User: The target is a HEAT repeat protein from Eikenella.

Target sequence: MNNNELIEQIKNPQTPLRDKIPMILDLAEQRNREIYPLILAALNSAEYAKVRGTLIYALANYPAKPLFEKAIGWLIDGNFEMAHEAAGILDKIEKIEGVRAEKAYAALTAALNNPANETWRVELLGEVLGMFE

Starting minibinder: MEVNFMSEEVRLRIISDRLRKYQEWLIAKLDKAFANGKVTQEEYELVLKSIRNDGGYVKKRMVDVLSDDDDQ

Predicted starting complex, target first:
């Protein structure tokens, strides 16, 4: 199946989710330009709610710096898998503009103070905050 | 103006510790899926090898393996 046929299957509401995921991953491994915005949209859809970590894994095939703010958000608000995939994206970013770094630091600091955080999130947020120092 | 992150040695230790925890979590989910009959022995071994060796597990089967309730 060529890339155009894969895109058509992914867009088809009759295609089962379990069939769409491998197609998305194949396209993302090639850094396909058409699937990228579809992955971003899927992260906000009910259809993909149980596979958001896998979608973030797919995004890790693409340049990391444009995903910086989204990865910070997934670290703060994502489930265990989403947060750990987001941390992997952040690991690839060695330098970031100071304004973007300052906003992220403030957001991470505020998130660390949330009393509802599970232990794994407190540990993860603290580790990522430490990388800014 | 750009901000550099911490020393490479400290950074690599933090990343290594986090990856180990994530891998353990993934293996636990895979073990549960195998015990519940959701994956074959061949699929189990393939996914396990992927988790351990390339850090990027075979996510093409992930809907069946990781689509169970994550709140266990």
């Amino acid at each position: 199946m060529n890339n155009n046929e894969l895109i058509e299957q992914i867009k088809n509401p009759q295609t089962p989710l379990r069939d769409k995921i491998p197609m998305i991953l194949d396209l993302a491994e090639q850094r396909n330009r058409e699937i990228y915005p579809l992955i971003l949209a899927a992260l906000n859809s009910a259809e993909y709610a149980k596979v958001r970590g896998t979608l973030i894994y797919a995004l890790a095939n693409y340049p990391a710096k444009p995903l910086f703010e989204k990865a910070i958000g997934w670290l703060i608000d994502g489930n265990f898998e989403m947060a750990h995939e987001a941390a992997g994206i952040l690991d690839k970013i060695e330098k970031i503009e100071g304004v973007r770094a300052e906003k992220a630091y403030a957001a991470l600091t505020a998130a660390l103070n949330n009393p509802a955080n599970e232990t794994w999130r407190v540990e993860l947020l603290g580790e990522v905050l430490g990388m800014f120092e | 103006m750009e901000v550099n992150f911490m020393s490479e040695e400290v950074r690599l230790r933090i990343i290594s510790d986090r990856l180990r925890k994530y891998q353990e979590w993934l293996i636990a989910k895979l073990d549960k899926a195998f015990a519940n009959g959701k994956v074959t022995q061949e699929e189990y071994e393939l996914v396990l090898k992927s988790i351990r060796n390339d850090g990027g597990y075979v996510k093409k089967r992930m809907v069946d393996v990781l689509s169970d309730d994550d709140d266990q």

Expert: Every structure and outcome here is a computed prediction, not a measurement.

User: Tighter or looser binding after the binder mutations R11L, I15Y and K59R?

Expert: Much looser, by prediction. In the starting binder, Arg11 hydrogen-bonds to the backbone of target Asp91, and Ile15 rests against that residue. Binder Lys59 forms salt bridges with target Glu81 and Glu85. The variant has no reliable pose, and the three effects can't be separated. The start remains the running best.

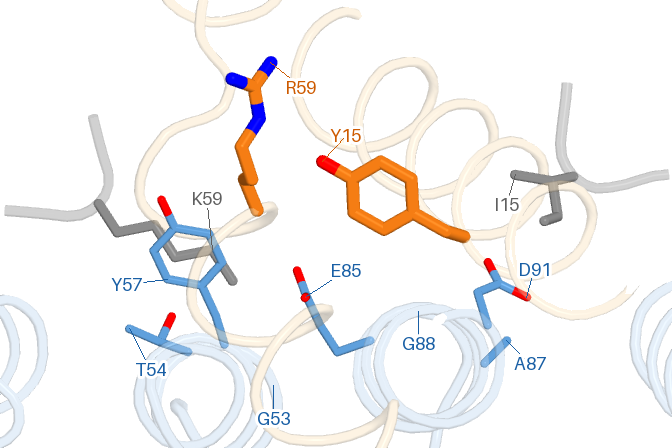
K59R and I15Y, overlaid on the earlier pose near target Tyr57, Glu85 and Asp91, with old side chains gray, new ones orange and target residues blue. Here and below, any dashes link polar atoms that lie close in one sampled model; a bond that most other predictions lack is treated as absent in the text.

User: Do F5L, R11K and K21T improve binding to the target?

Expert: No, they make predicted binding much worse. All sit in the binder's first helix, where Phe5 touches target Ile93 and Met131, and Lys21 pairs with target Glu123 and Glu127. Threonine lacks that charge, and lysine has less reach than binder Arg11. Either could matter, but the new contacts are uncertain.

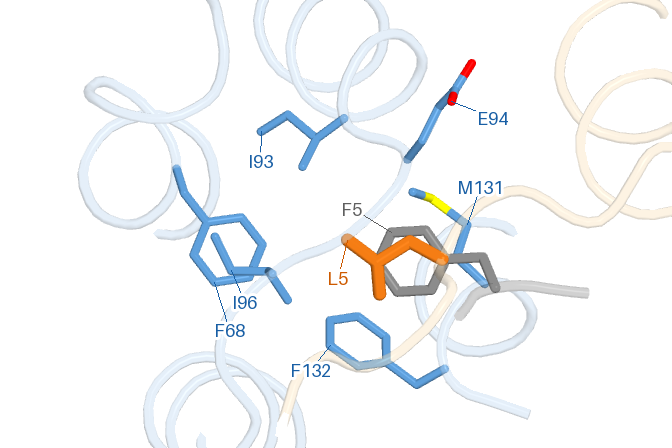
F5L beside target Ile93, Ile96 and Met131.

User: Are M6D, K21L and W25Y likely to make the binder stickier?

Expert: No, it is predicted to be less sticky. Binder Met6 lies against target Gly130 and Met131, and binder Trp25 against target Phe80 and Glu81. The mutations put a charge at the first contact, shrink the ring at the second and remove binder Lys21's charge. No dependable pose shows which matters.

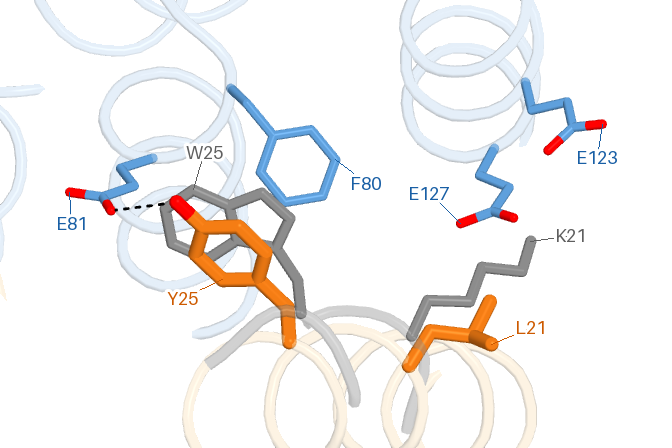
W25Y and K21L with target Phe80, Glu81, Glu123 and Glu127.

User: Tighter or looser after R11L alone?

Expert: Much looser in the prediction. Leucine's side chain cannot donate the hydrogen bond that binder Arg11 gives to the backbone of target Asp91. The variant can't be placed with confidence, but losing that bond is a plausible cause. This mutation could also suffice to explain the first variant's result.

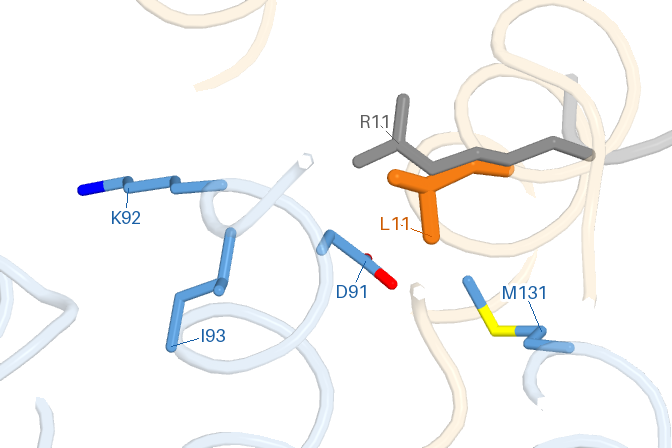
R11L, overlaid on the earlier pose near target Asp91, Lys92 and Ile93.

User: Do R18M, K21P and G56W improve binding?

Expert: No, computed binding is far worse. Binder Arg18 lies against target His84, Ala87 and Leu124 and forms a salt bridge with target Asp91, which methionine cannot do. Proline may disrupt the first helix, while tryptophan adds bulk where binder Gly56 only grazes target Tyr57. Without a trustworthy pose, these remain possibilities.

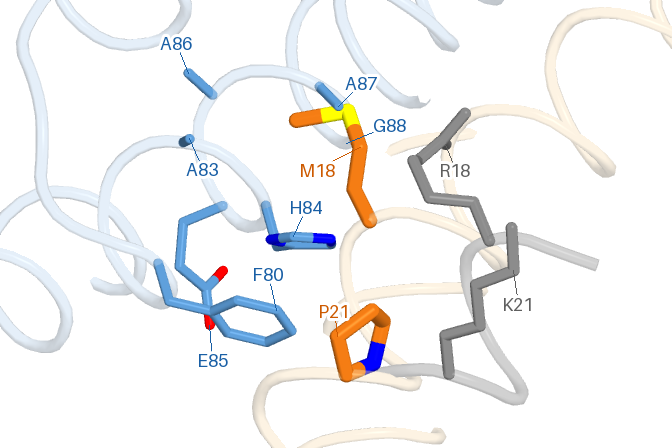
R18M and K21P, overlaid on the earlier pose near target Phe80, His84 and Ala87.

User: Are Y22S, G56M and R61I likely to make the binder stickier?

Expert: No, it is expected to be far less sticky. Binder Tyr22 nestles against target Glu81, His84 and Glu85, hydrogen-bonding to the last. Serine is probably too short to do likewise. Removing binder Arg61 might ease repulsion from target Arg18, but the variant has no reliable pose and the effects are mixed together.

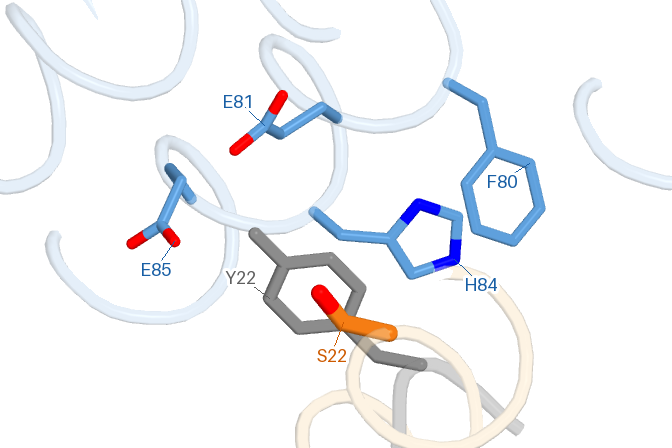
Y22S, overlaid on the earlier pose near target Glu81, His84 and Glu85.

User: Tighter or looser after Y22T?

Expert: Predicted binding is much looser. Threonine keeps a hydroxyl but lacks the ring that lies against target His84 and carries tyrosine's hydroxyl out to target Glu85. The new arrangement is uncertain, but a hydroxyl alone appears insufficient here.

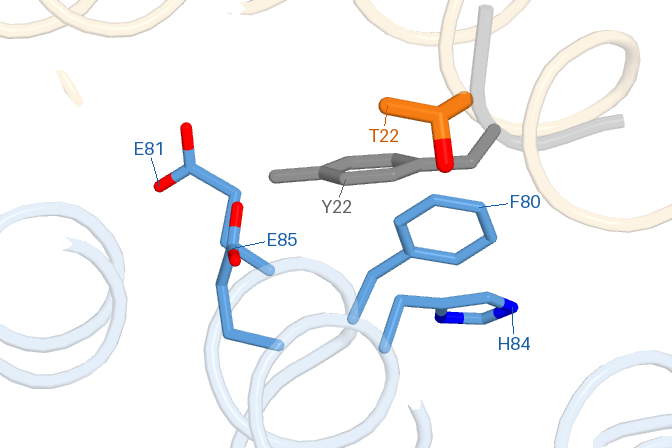
Y22T beside target Phe80, Glu81, His84 and Glu85.

User: Do R18I, Y22L and V63A improve binding?

Expert: No, they make modelled binding far worse. Nonpolar replacements for binder Arg18 and Tyr22 cannot keep the polar bonds to target Asp91 and Glu85. Alanine also offers less surface than binder Val63, which touches target Arg18 and Ile21. No convincing pose emerges, and no single mutation can be blamed.

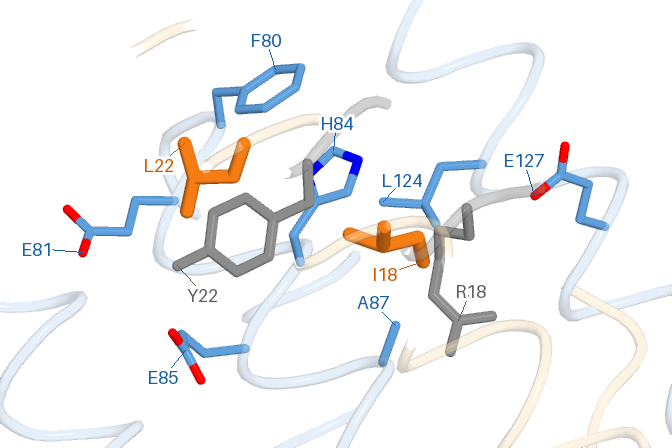
R18I and Y22L, overlaid on the earlier pose near target His84, Glu85 and Leu124.

User: Are W25F, K60E and R61M likely to make the binder stickier?

Expert: No, less sticky, according to the prediction. Binder Lys60 forms a salt bridge with target Asp26, so glutamate could turn attraction into repulsion. Phenylalanine offers target Phe80 a smaller ring, and methionine removes another positive charge. The pose is too uncertain to tell these apart.

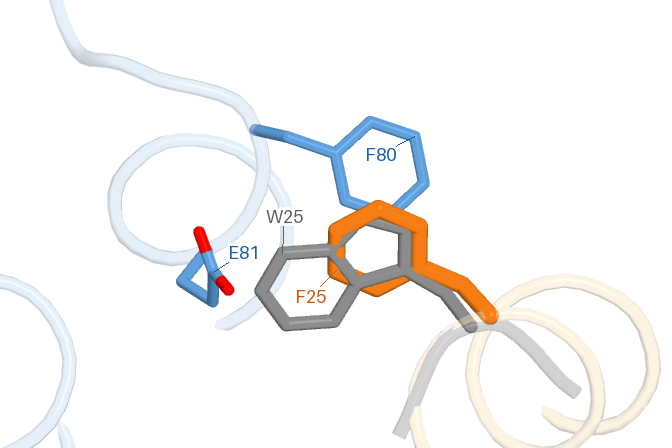
W25F beside target Phe80 and Glu81.

User: Tighter or looser after Y22R?

Expert: Much looser, as computed. Arginine might seem suited to target Glu81 and Glu85, yet the variant finds no reliable pose. Every replacement of binder Tyr22 so far removes its ring, which suggests that this site favors tyrosine's shape along with its hydrogen bond. The start is still the running best.

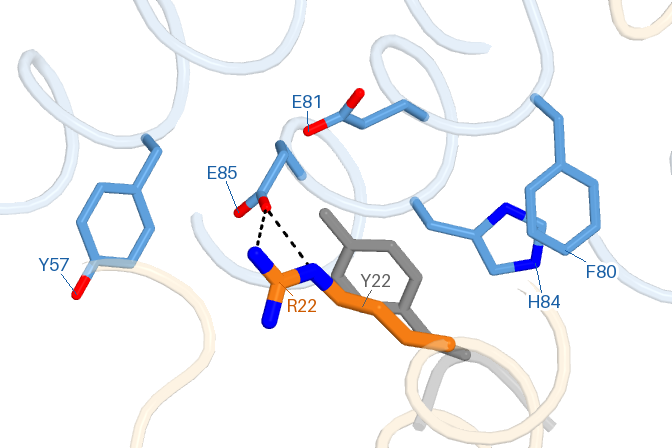
Y22R among target Glu81, His84 and Glu85.

User: Does K60H improve binding?

Expert: Yes, predicted binding improves greatly, and this variant becomes the running best. In the binder's third helix, Lys60 pairs with target Asp26, whereas His60 lies against target Thr54 and Tyr57 and hydrogen-bonds to target Thr54 and Glu85. A compact ring with two nitrogens seems to suit this partly polar patch.

Binder Arg61 now touches target Leu25 and forms salt bridges with target Asp26 and Glu29, while binder Asp64 loses its bridge to target Arg18. The gain may therefore come partly from rearranged neighbors.

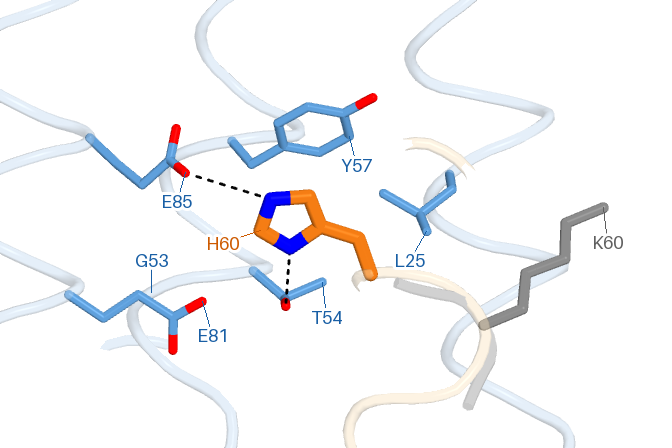
K60H near target Thr54, Tyr57 and Glu85, with the old binder overlaid on the new pose.

User: With His60 carried forward, is S67K likely to make the binder stickier?

Expert: No, it is predicted to be far less sticky. Ser67, in a binder loop, hydrogen-bonds to the backbone of target Lys50, which the new lysine hardly reaches. Binder His60 also loses its contacts with target Thr54 and Tyr57, and binder Lys59 meets that tyrosine instead. The serine may help position the third helix.

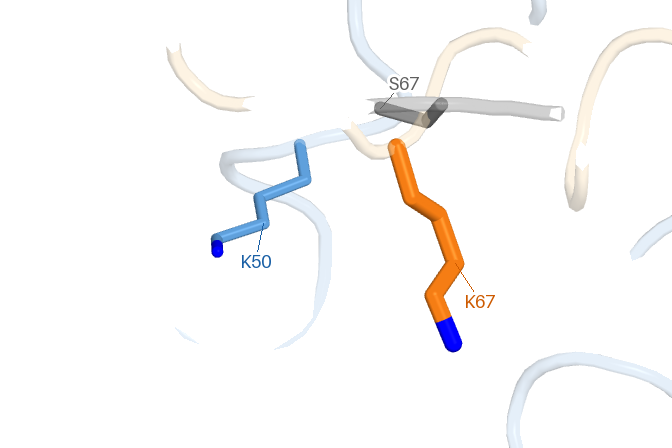
S67K beside target Lys50.

User: Tighter or looser after F5G?

Expert: Much looser in the model. In the running best, binder Phe5 sits among target Ile93, Ile96, Met131 and Phe132 and shares a backbone hydrogen bond with target Glu94. Glycine merely brushes target Glu133. Binder His60 again leaves target Thr54 and Tyr57, so the cost may extend beyond the missing ring.

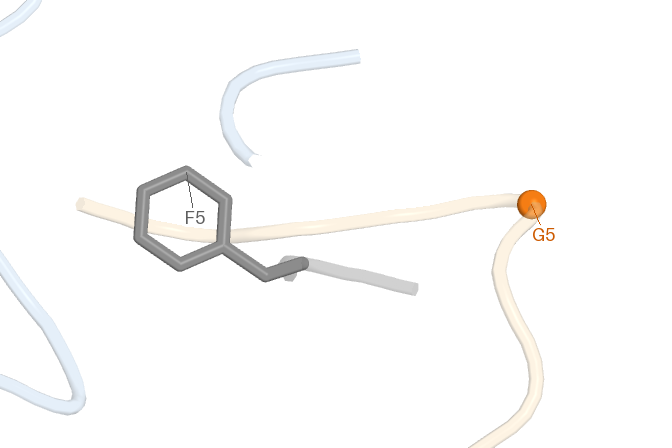
F5G, with the old binder overlaid on the new pose and no target residue close enough to draw.

User: Does V63M improve binding?

Expert: No, it makes predicted binding much worse. Binder Val63 fits against target Ile21, Val51 and Thr54. Methionine keeps only the last two, and binder Arg61 loses its salt bridge to target Glu29. A short, branched side chain probably fits this patch better than a long, flexible one.

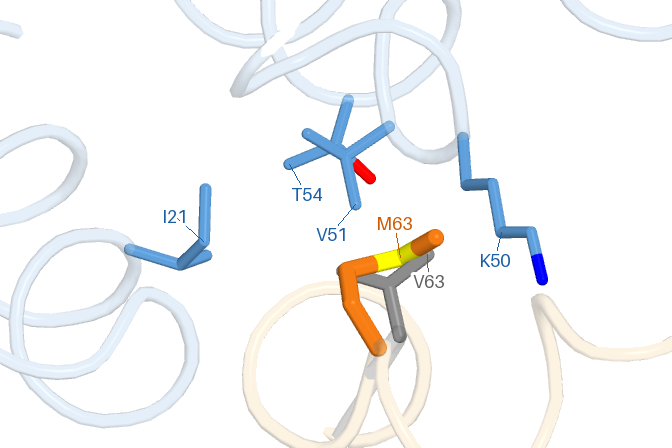
V63M among target Ile21, Val51 and Thr54.

User: Are F5G, Y57E and D64A together likely to make the binder stickier?

Expert: Yes, it is expected to be stickier, and all three join K60H in the running best. Binder Tyr57 makes only glancing contact, whereas Glu57 rests against and hydrogen-bonds to the target's Tyr57, despite the like charge of target Glu29 nearby. Binder Ala64 keeps Asp64's contact with target Arg18 and adds target Leu17.

Binder Gly5 has no lasting contact. Since F5G alone fares badly, the other mutations presumably compensate, but neither can be credited individually.

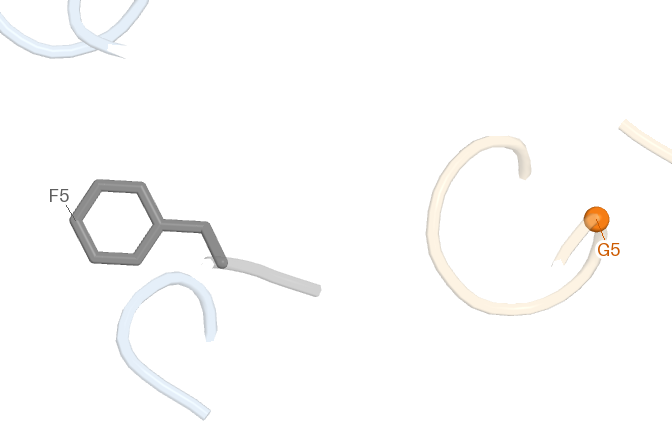
F5G in this variant, with the old binder overlaid on the new pose and no target residue within drawing range.

User: Tighter or looser after S67K on this running best?

Expert: Looser, by prediction. Binder Lys67 still touches target Lys50 but loses serine's hydrogen bond to its backbone. That bond disappears both times S67K is made alone, which suggests it is useful.

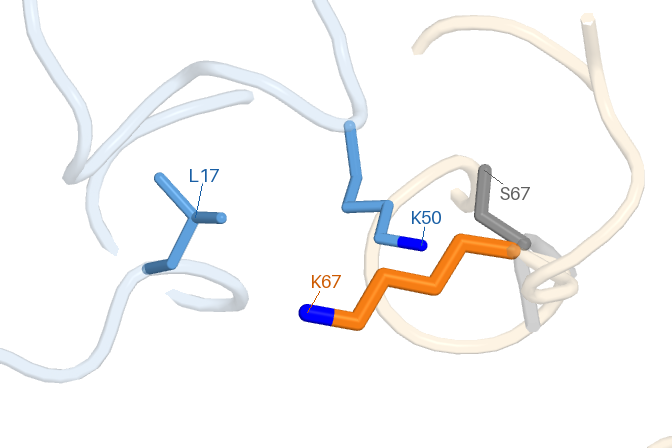
S67K with target Leu17 and Lys50.

User: Do K59F, S67K and Q72I improve binding?

Expert: No, they are roughly neutral in the prediction and aren't carried forward. Binder Phe59 gives up Lys59's salt bridge to target Glu81, but binder Lys67 now supplies one and also hydrogen-bonds to the backbone of target Lys50. Binder Ile72 settles against target Ala49 and Lys50, where glutamine has no stable contact. Gains and losses may cancel.

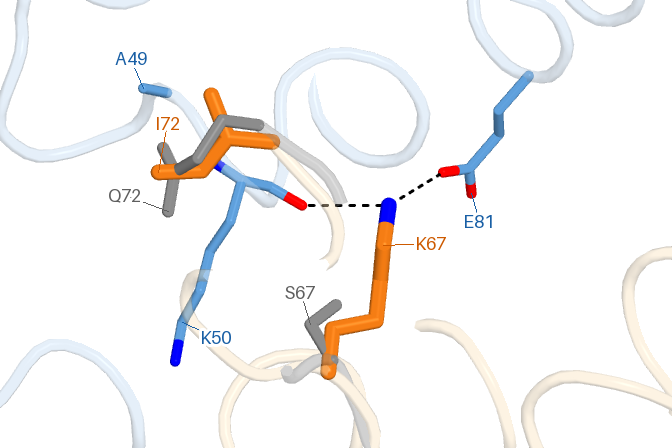
S67K and Q72I with target Ala49, Lys50 and Glu81.

User: Is E2R likely to make the binder stickier?

Expert: No, predicted binding is about unchanged, and the running best stands. Neither glutamate nor arginine at this binder loop position keeps hold of the target, so reversing the charge probably has little to act on.

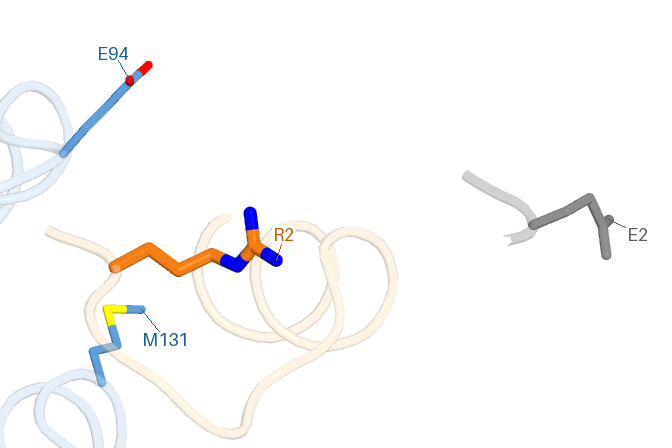
E2R near target Glu94 and Met131, with the old binder overlaid on the new pose.

User: Which design is best overall?

Expert: The one carrying F5G, Y57E, K60H and D64A. It has a confidently modelled interface and is predicted to bind far better than the start.

Final sequence: MEVNGMSEEVRLRIISDRLRKYQEWLIAKLDKAFANGKVTQEEYELVLKSIRNDGGEVKHRMVAVLSDDDDQ

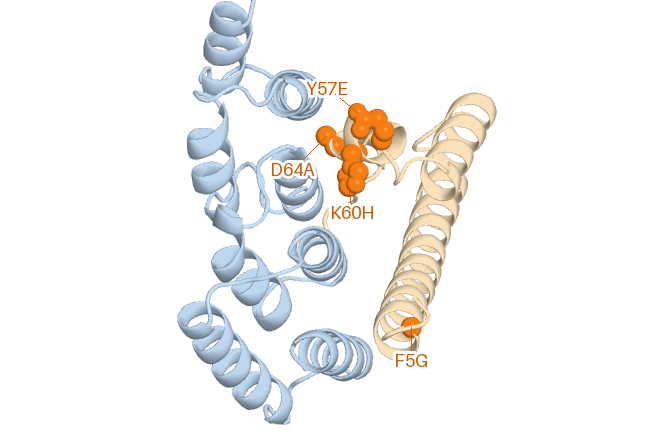
The final complex, with the target pale blue, the binder pale orange and side chains that differ from the start as orange spheres.

User: What does this target want from a binder?

Expert: The predictions favor two contacting helices. On the binder's first, they favor Arg11 for the backbone of target Asp91, and Tyr22's ring and hydroxyl for target His84 and Glu85. Single mutations support both. Binder Arg18 and Lys21 supply positive charges for target Asp91 and Glu123, and binder Trp25 a broad ring for target Phe80, though these are tested only in combinations.

On the binder's third helix, they favor His60 for target Thr54, Tyr57 and Glu85, a positive residue at 61 for target Asp26 and Glu29, and compact Val63 for target Ile21 and Val51. Binder Glu57 and Ala64 are supported only jointly, and binder Ser67 adds a hydrogen bond from the loop.

The predictions argue against leucine at binder position 11, nonaromatic replacements at 22, methionine at 63, and S67K or F5G without compensating changes.